Designing a nanobody against bacteriophage Gp15 protein

The site on bacteriophage Gp15 protein poses a mixed chemical problem. Its helices and loops place nonpolar side chains close to charged ones, so a binder has to cover oily surface while accommodating groups that are costly to strip of water. The binder here is a 117-residue nanobody.

Target sequence: MFKLNDPLDDRVMINGEEHPIYMAFDNVMNALEAFEDKELSEADRLYVFLGTMLHDYGGDLLDTLDFETQVDIGKQIIEQINSEPIENQPVDLNGDPMPQPKRDGPQLVSFLLDAKYIYAAFMQAYGIDLIEQQGSLHWAKFSALINALPDNTLMRQIIDIRKTNLNEIKDKDEKKRIRKLQQQFSLDNKADSEEEGGDTYG

Starting nanobody: QVQLVESGGGLVQSGDSLRLSCTASGRTPSFNIMGWYRQAPGKRRELVADIGLFGDVNYADSVKGRFTISRDNTKDTVYLQMNSLKPEDTAVYYCNAVGLLFNWNYWGKGTQVTVSS

Folding the sequences together gives this model.
């Protein structure tokens, strides 16, 4: 859990012993890529993920563990990666937690497609060079800083554009402007989907 | 954008089986959890079953031994095999998926399952 007076999570338990995991943001990103690789079996995705998170080059540890133990390690790591930020639930005017509707289809950030915007935003807002922070900036800090990006960064503006509900915009000219911006910054612009996007530019 | 599309619902007799499927379409992220919820008339939506990225499953007590959940991560699809159906299983069944990062949550529109006596 993210507490200022505690060390950040960087351990898992394997057969009663603590083992380090490498929670630098770039290592986490590399590890998560295994789950997006449609060419790998589910077992191979887990093996690659664990190898990356444990720095178990050559499998000296992993090859001694049965699949059920590998699954348990994977669950521990995913839970640590998905730890909530300190302020991750809105409150009403009385300070009570609000039931929040879940977002429909709401990937708002891609670490691959938005890399330049994220890099620039961290430099602008925090003076942090993310390339120089590879291997050291913990995922929990990286996640908190993304969530806290100020409104004058392009990355925050892109996030806001992506999440804008066009049906709530009354002004026709503003609605058209935002629609064009959503098209410009759409995460659906992968090469294998470009033909569908071309007709929506008009 | 991600859409969850359910299929396989319908009207069946008590004791029959149905197989629900739900496929994510669009630019889909990796999902941590996929599962099924149901809502009968006049009742709250309840968890039926879910399955994690690593194949771990959870079932509501009322369906254990009769329902089986599975997923195919290469097709972004989750299945619910419903055996020995009872009139009490009559509900709208909703597909749910939770993203691997940041716990982004997706819901299908639901499919009706009706079990007559």

All structures and binding outcomes are computational estimates, and none has been measured. Residues are numbered sequentially along each chain, without an antibody numbering scheme. Each variant is made from, and compared with, the working design, meaning the best so far.

If the binder carries L53A/L100Q, is its binding predicted to get stronger? Its L53, in CDR2, rests against target F35, while L100, in CDR3, contacts target L32, F35 and I78 and makes a backbone hydrogen bond to target N82. No, predicted binding weakens greatly, and no reliable bound structure emerges. Shortening one leucine and making the other polar probably strips nonpolar cover from target F35, though their effects cannot be separated.

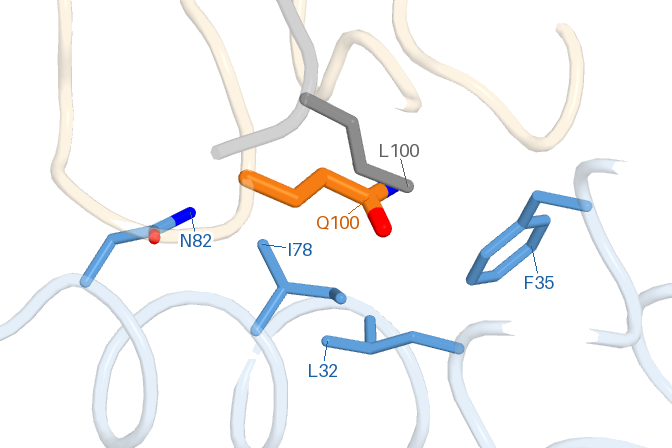
L100Q is shown with the old side chain in gray, the new one in orange, and target L32, F35, I78 and N82 in blue. In every panel, a dashed line is a polar contact in that particular model; the text goes by what most predictions agree on, which may be fewer bonds.

Is the W104M variant expected to be a stronger binder? W104, in CDR3, lies along target loop residues R103, P106 and L108. No, it is predicted to bind about as well, and the working design is unchanged. Methionine touches target Q107 and L108, and binder F102 picks up target V109. A flexible nonpolar chain can apparently stand in for the ring.

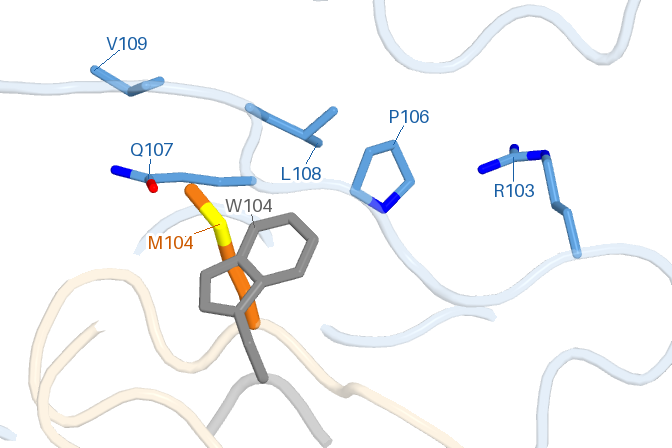
W104M is shown beside target R103, P106, Q107, L108 and V109.

What happens to predicted affinity when F54Y/D56H is introduced? In CDR2, F54 sits among target F35, L46, V71, G74, K75 and I78, and D56 forms a salt bridge with target K75. Predicted affinity falls sharply, and the binder cannot be placed with confidence. Either a hydroxyl in a nonpolar pocket or the loss of a negative charge beside lysine could be responsible.

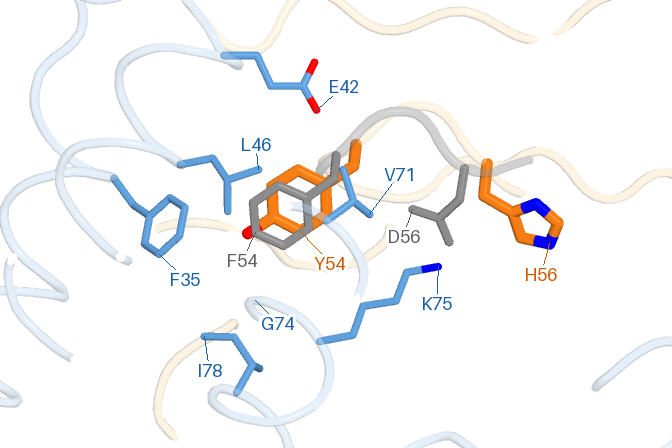
F54Y/D56H is shown with target F35, E42, L46, V71, G74, K75 and I78.

Is the binder improved by R27I/L100M? R27, in CDR1, contacts target L187, D188 and the like-charged K190, hydrogen bonding to the L187 backbone; binder L100 meets target L32, F35, I78 and N82. It appears not; computed binding hardly changes, and neither substitution is kept. The binder shifts, its I27 meeting target N189 and its M100 retaining target F35 and I78. Relief of charge repulsion may offset the lost contacts.

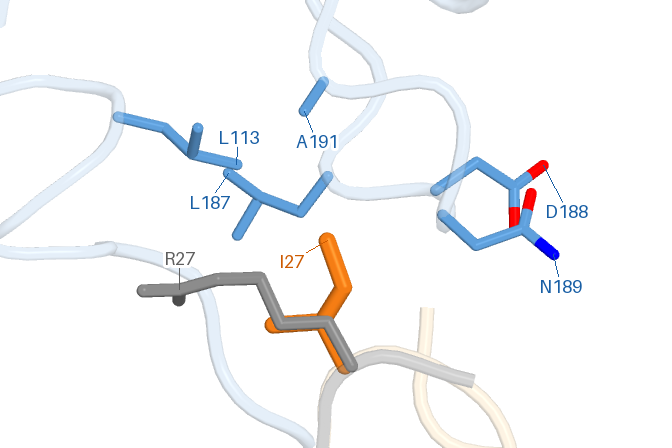
R27I is shown near target L187, D188 and N189, with the old binder laid onto the new pose.

True or false: F54I/L101F weakens predicted binding. Binder F54 occupies the pocket around target L46 and I78, and L101, in CDR3, touches target L32, F111 and W139. True, the variant is predicted to be weaker, with no dependable pose to inspect. Isoleucine's branching near the backbone or phenylalanine's bulk may fit poorly, even though both are nonpolar.

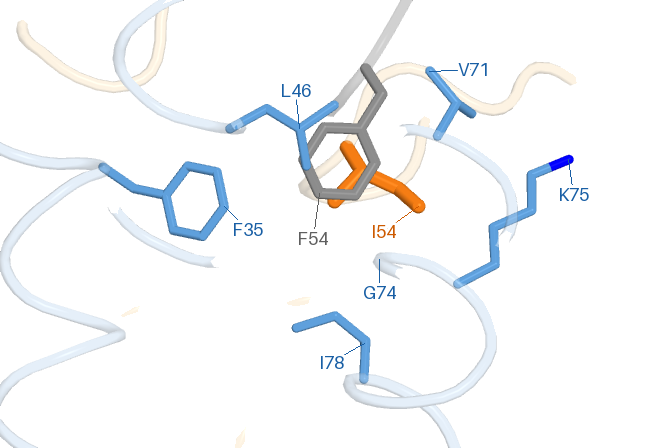
F54I is shown among target F35, L46, V71, G74, K75 and I78.

Does S30T/F54L reduce predicted affinity? S30, in CDR1, only grazes target F35 and E36, while binder F54 fills the pocket beside that phenylalanine. No, it raises predicted affinity, and this variant becomes the working design. Binder T30 presses against target F35 and hydrogen bonds to target E36, and binder L54 keeps target L46, G74, K75 and I78. Salt bridges to target K38 and K75 are lost. Threonine's pairing of methyl and hydroxyl plausibly suits its neighbors, but neither substitution can be credited alone.

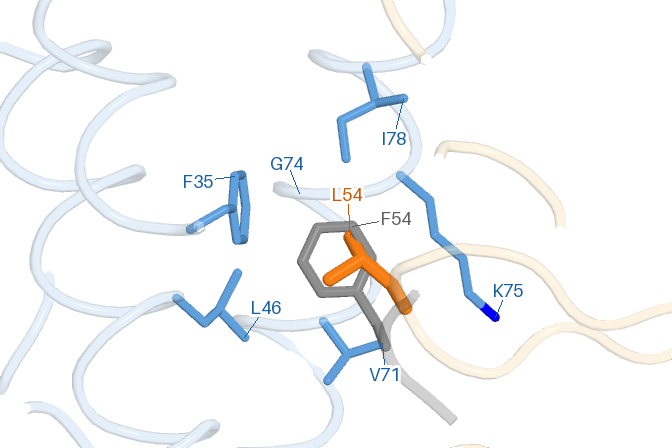
F54L is shown among target F35, L46, V71, G74, K75 and I78.

If the binder carries G99T/L101I, does modelled binding get stronger? In CDR3, G99 has no consistent target contact, and L101 meets target L32, F111 and W139. Yes, it is predicted to strengthen, and both substitutions are carried forward. I101 keeps the same partners and T99 gains no steady one, while binder F102 gains contact with target S143 and binder N105 loses target R103. The contacts leave the cause unclear, though two beta-branched residues might stiffen the loop.

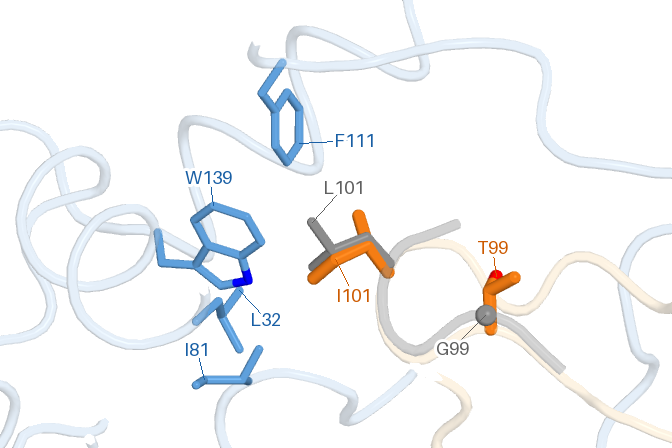
G99T/L101I is shown with target L32, I81, F111 and W139.

Is the P29I variant predicted to be a stronger binder? P29, in CDR1, only brushes target E36 and Q107. Yes, it is modelled as stronger, and it becomes the working design. Isoleucine makes equally little contact, but binder R27 gains hydrogen bonds to target Q107 and the target L187 backbone, and binder T28 settles against target E36. Removing proline's constraint may let these neighbors sit better.

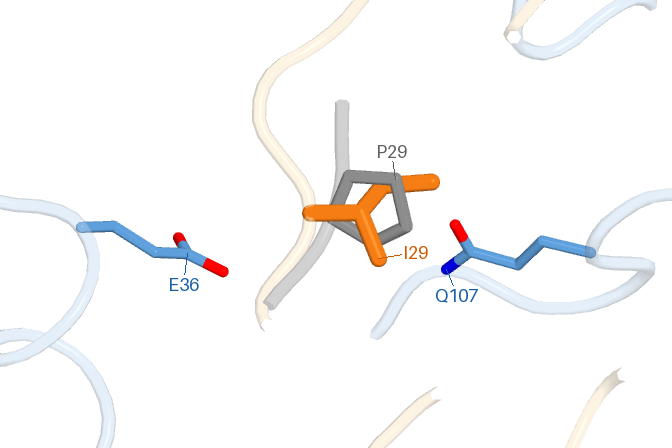
P29I is shown near target E36 and Q107.

What happens to computed affinity with T30I/W104N? Binder T30 touches target F35 and hydrogen bonds to target E36, and binder W104 now rests on target R103 and L108. Computed affinity falls steeply, leaving no trustworthy pose. One substitution removes a hydroxyl and the other a broad nonpolar surface, and either loss could matter.

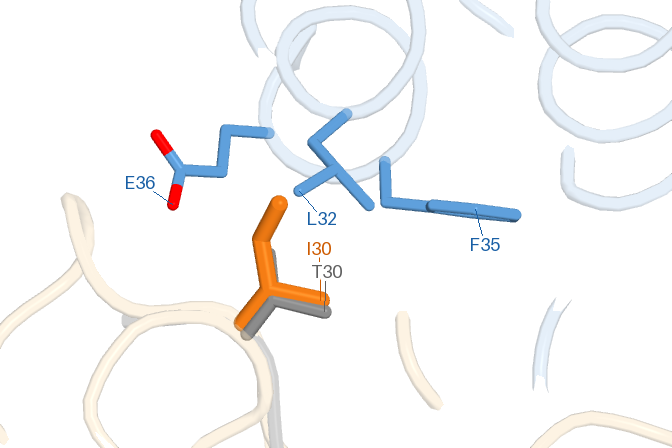
T30I is shown on the earlier design's pose, near target L32, F35 and E36.

Is the binder improved by N32Q/N105S? N32, in CDR1, lightly touches target I78 and N82, and N105, in CDR3, skims target R103, D104 and G105. It appears not; predicted binding worsens. Binder Q32 forms a hydrogen bond to target N82, and binder S105 just reaches target Q89. These contacts do not explain the decline, and an added hydrogen bond evidently guarantees nothing.

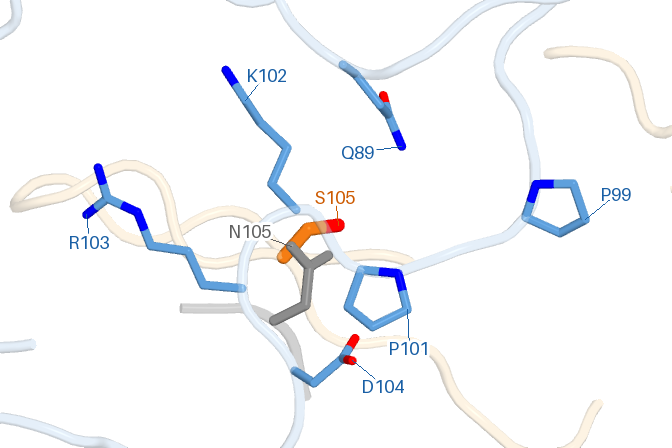
N105S is shown with target Q89, P99, P101, K102, R103 and D104.

True or false: F102Y/W104D makes a weaker binder in the predictions. F102, in CDR3, contacts target F111, S143, I146 and N147 and makes a backbone hydrogen bond to target R103; binder W104 lies against target R103 and L108. True, it is predicted to be much weaker, and its placement is uncertain. Burying a new hydroxyl or carboxylate is probably costly, though the share of each is unknown.

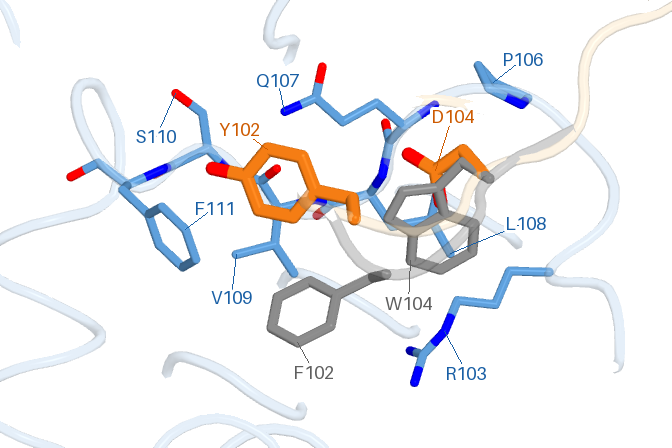
F102Y/W104D is shown on the earlier design's pose, near target R103, L108, V109 and F111.

Does W104E reduce modelled affinity? The binder's tryptophan leans on target R103 and L108. Yes, it reduces modelled affinity greatly. Glutamate scarcely touches target L108 and forms no salt bridge with target R103. This position seems to need packing surface, which a charge opposite to the nearby arginine cannot replace.

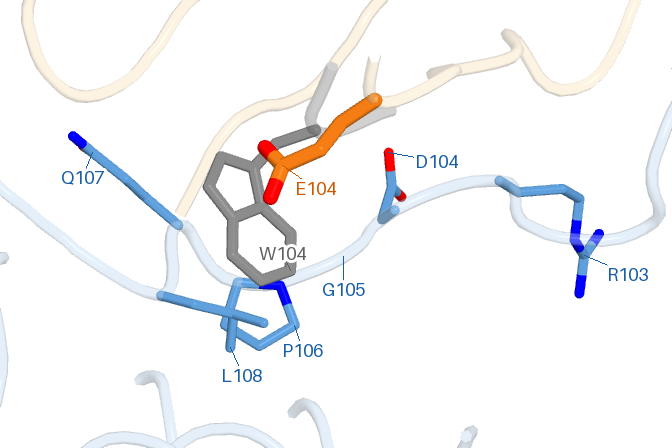
W104E is shown beside the target loop from R103 to L108.

If the binder carries T30I alone, is its binding expected to get stronger? Its T30 sits against target F35 and hydrogen bonds to target E36. No, it is expected to weaken drastically, and no convincing pose is found. Isoleucine keeps the branching but swaps the hydroxyl for a larger nonpolar group, suggesting a lost hydrogen bond, crowding or both. This substitution could account for the T30I/W104N result by itself, so W104N cannot be judged.

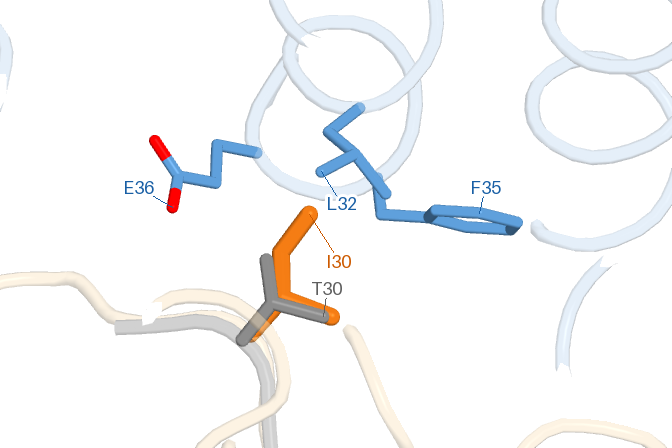
T30I is laid onto the earlier design's pose beside target L32, F35 and E36.

Is the L53P/D56Y variant modelled as a stronger binder? Binder L53 contacts target F35, and binder D56 rests against target K75. No, it is predicted to be far weaker, with no well-defined complex. Proline may distort CDR2, or tyrosine may suit the lysine less well than aspartate does. Both positions have changed only alongside others, so neither is isolated.

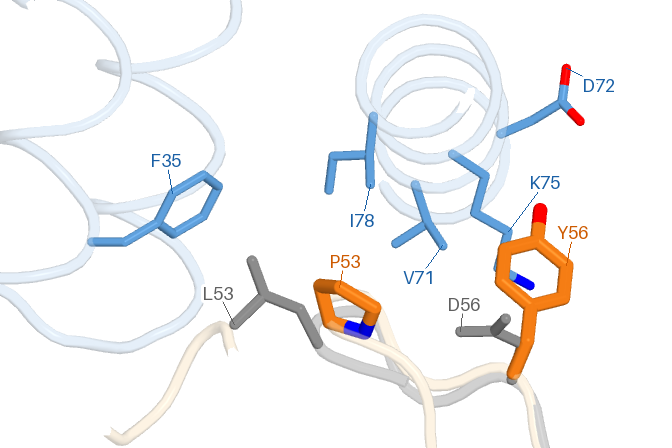
L53P/D56Y is shown on the earlier design's pose, near target F35, V71, D72, K75 and I78.

What happens to expected affinity when W104Y is introduced? Binder W104 contacts target R103 and L108. Expected affinity holds steady, and tryptophan stays. Tyrosine lies along target R103, P106, Q107 and L108 and hydrogen bonds to the L108 backbone. Like methionine, it probably supplies enough uncharged surface, with no evident net benefit from the extra bond.

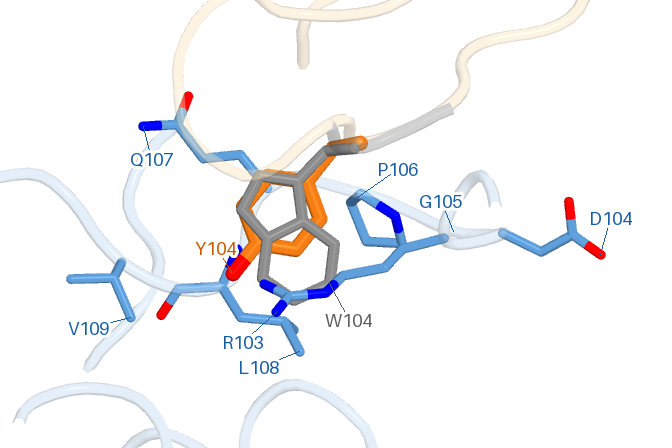
W104Y is shown beside the target loop from R103 to V109.

Is the binder improved by L54H? Binder L54 nestles against target L46, G74, K75 and I78. It appears not; computed binding worsens severely, and the variant has no reliable pose. Histidine's polar ring nitrogens are probably costly to bury in this largely nonpolar pocket, which accepts both phenylalanine and leucine.

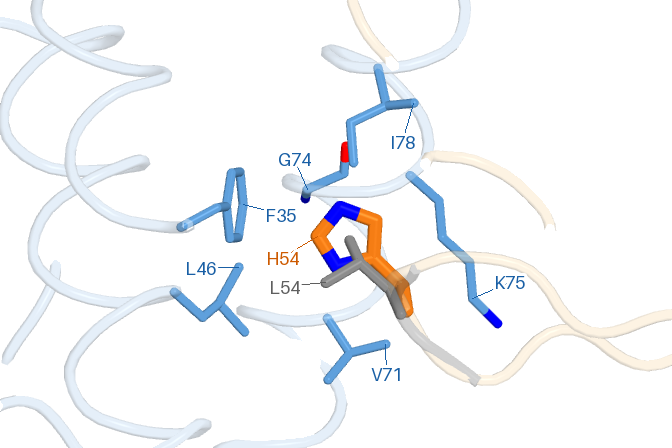
L54H is shown on the earlier design's pose, among target F35, L46, V71, G74, K75 and I78.

True or false: G52A weakens predicted binding. G52, in CDR2, makes no lasting contact with the target. False, predicted binding strengthens, and the substitution joins the working design. Alanine has no steady contact either, but binder D56 regains its salt bridge with target K75. The effect is probably indirect, with alanine limiting the loop's flexibility.

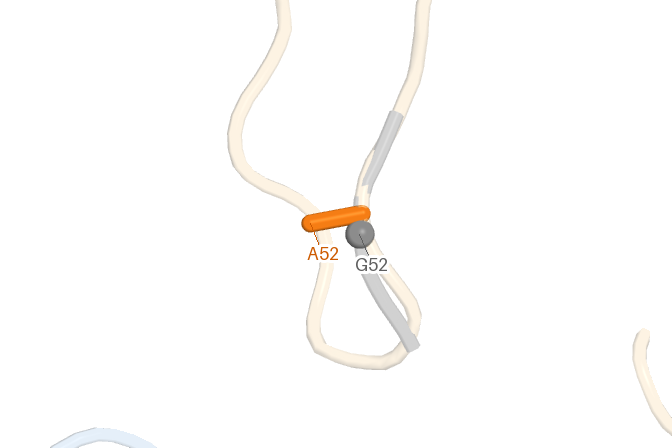
G52A is shown with no target residue close enough to be drawn.

Does L54E reduce computed affinity? Binder L54 still lies against target L46, G74, K75 and I78. Yes, it reduces computed affinity by a wide margin, and the bound arrangement becomes uncertain. Although target K75 offers an opposite charge, stripping water from a carboxylate beside target L46 and I78 probably costs more than that attraction could repay.

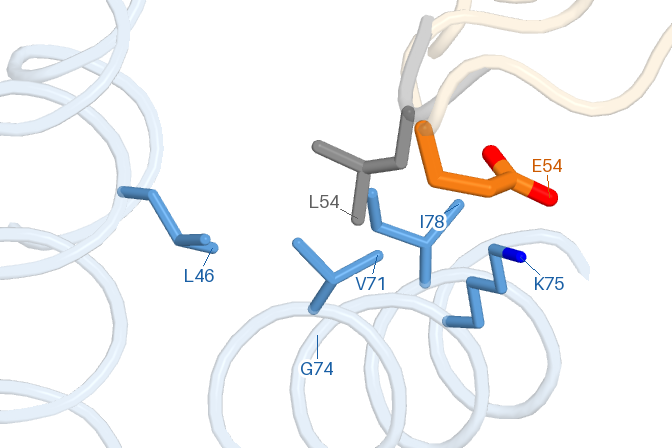
L54E is shown on the earlier design's pose, among target L46, V71, G74, K75 and I78.

The best design overall carries P29I/S30T/G52A/F54L/G99T/L101I. It is predicted to bind far more strongly than the starting nanobody, and its interface is modelled with confidence.

Final nanobody: QVQLVESGGGLVQSGDSLRLSCTASGRTITFNIMGWYRQAPGKRRELVADIALLGDVNYADSVKGRFTISRDNTKDTVYLQMNSLKPEDTAVYYCNAVTLIFNWNYWGKGTQVTVSS

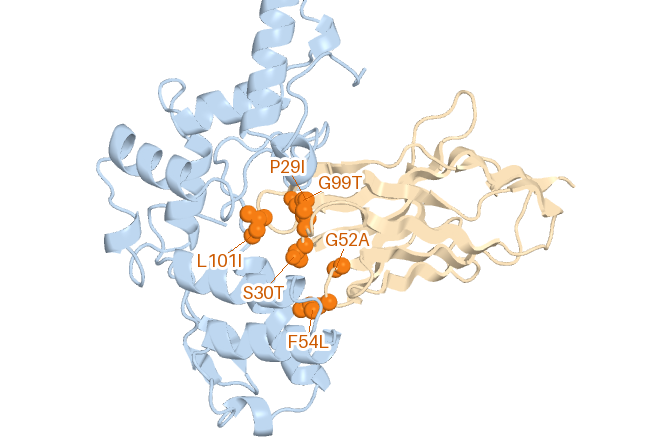
The final complex is shown with the target in pale blue, the binder in pale orange, and the side chains that differ from the start as orange spheres.

The predictions favor a binder that covers the target's nonpolar patches with side chains of fitting shape. In CDR2, L53 covers target F35 and L54 occupies the pocket at target L46 and I78. In CDR3, L100, I101 and F102 together cover target L32, F111, W139 and I146. Binder position 104 favors a sizable uncharged residue along the target loop from R103 to L108, with tryptophan, tyrosine and methionine serving about equally.

Around this core, the favored design keeps specific polar pairings: binder T30 with target E36, binder D56 with target K75, and binder R27 with target Q107 and D188, although R27 appears replaceable. Isoleucine at binder position 29 and alanine at 52 each improve predicted binding with little or no direct contact, probably by shaping their loops.

The predictions most clearly disfavor histidine or glutamate at binder position 54, glutamate at 104 and isoleucine at 30. Caution about changing binder positions 53, 56, 100 and 102 rests only on paired substitutions. At both 54 and 104, the predictions favor keeping nonpolar packing over reaching for a nearby positive charge on the target.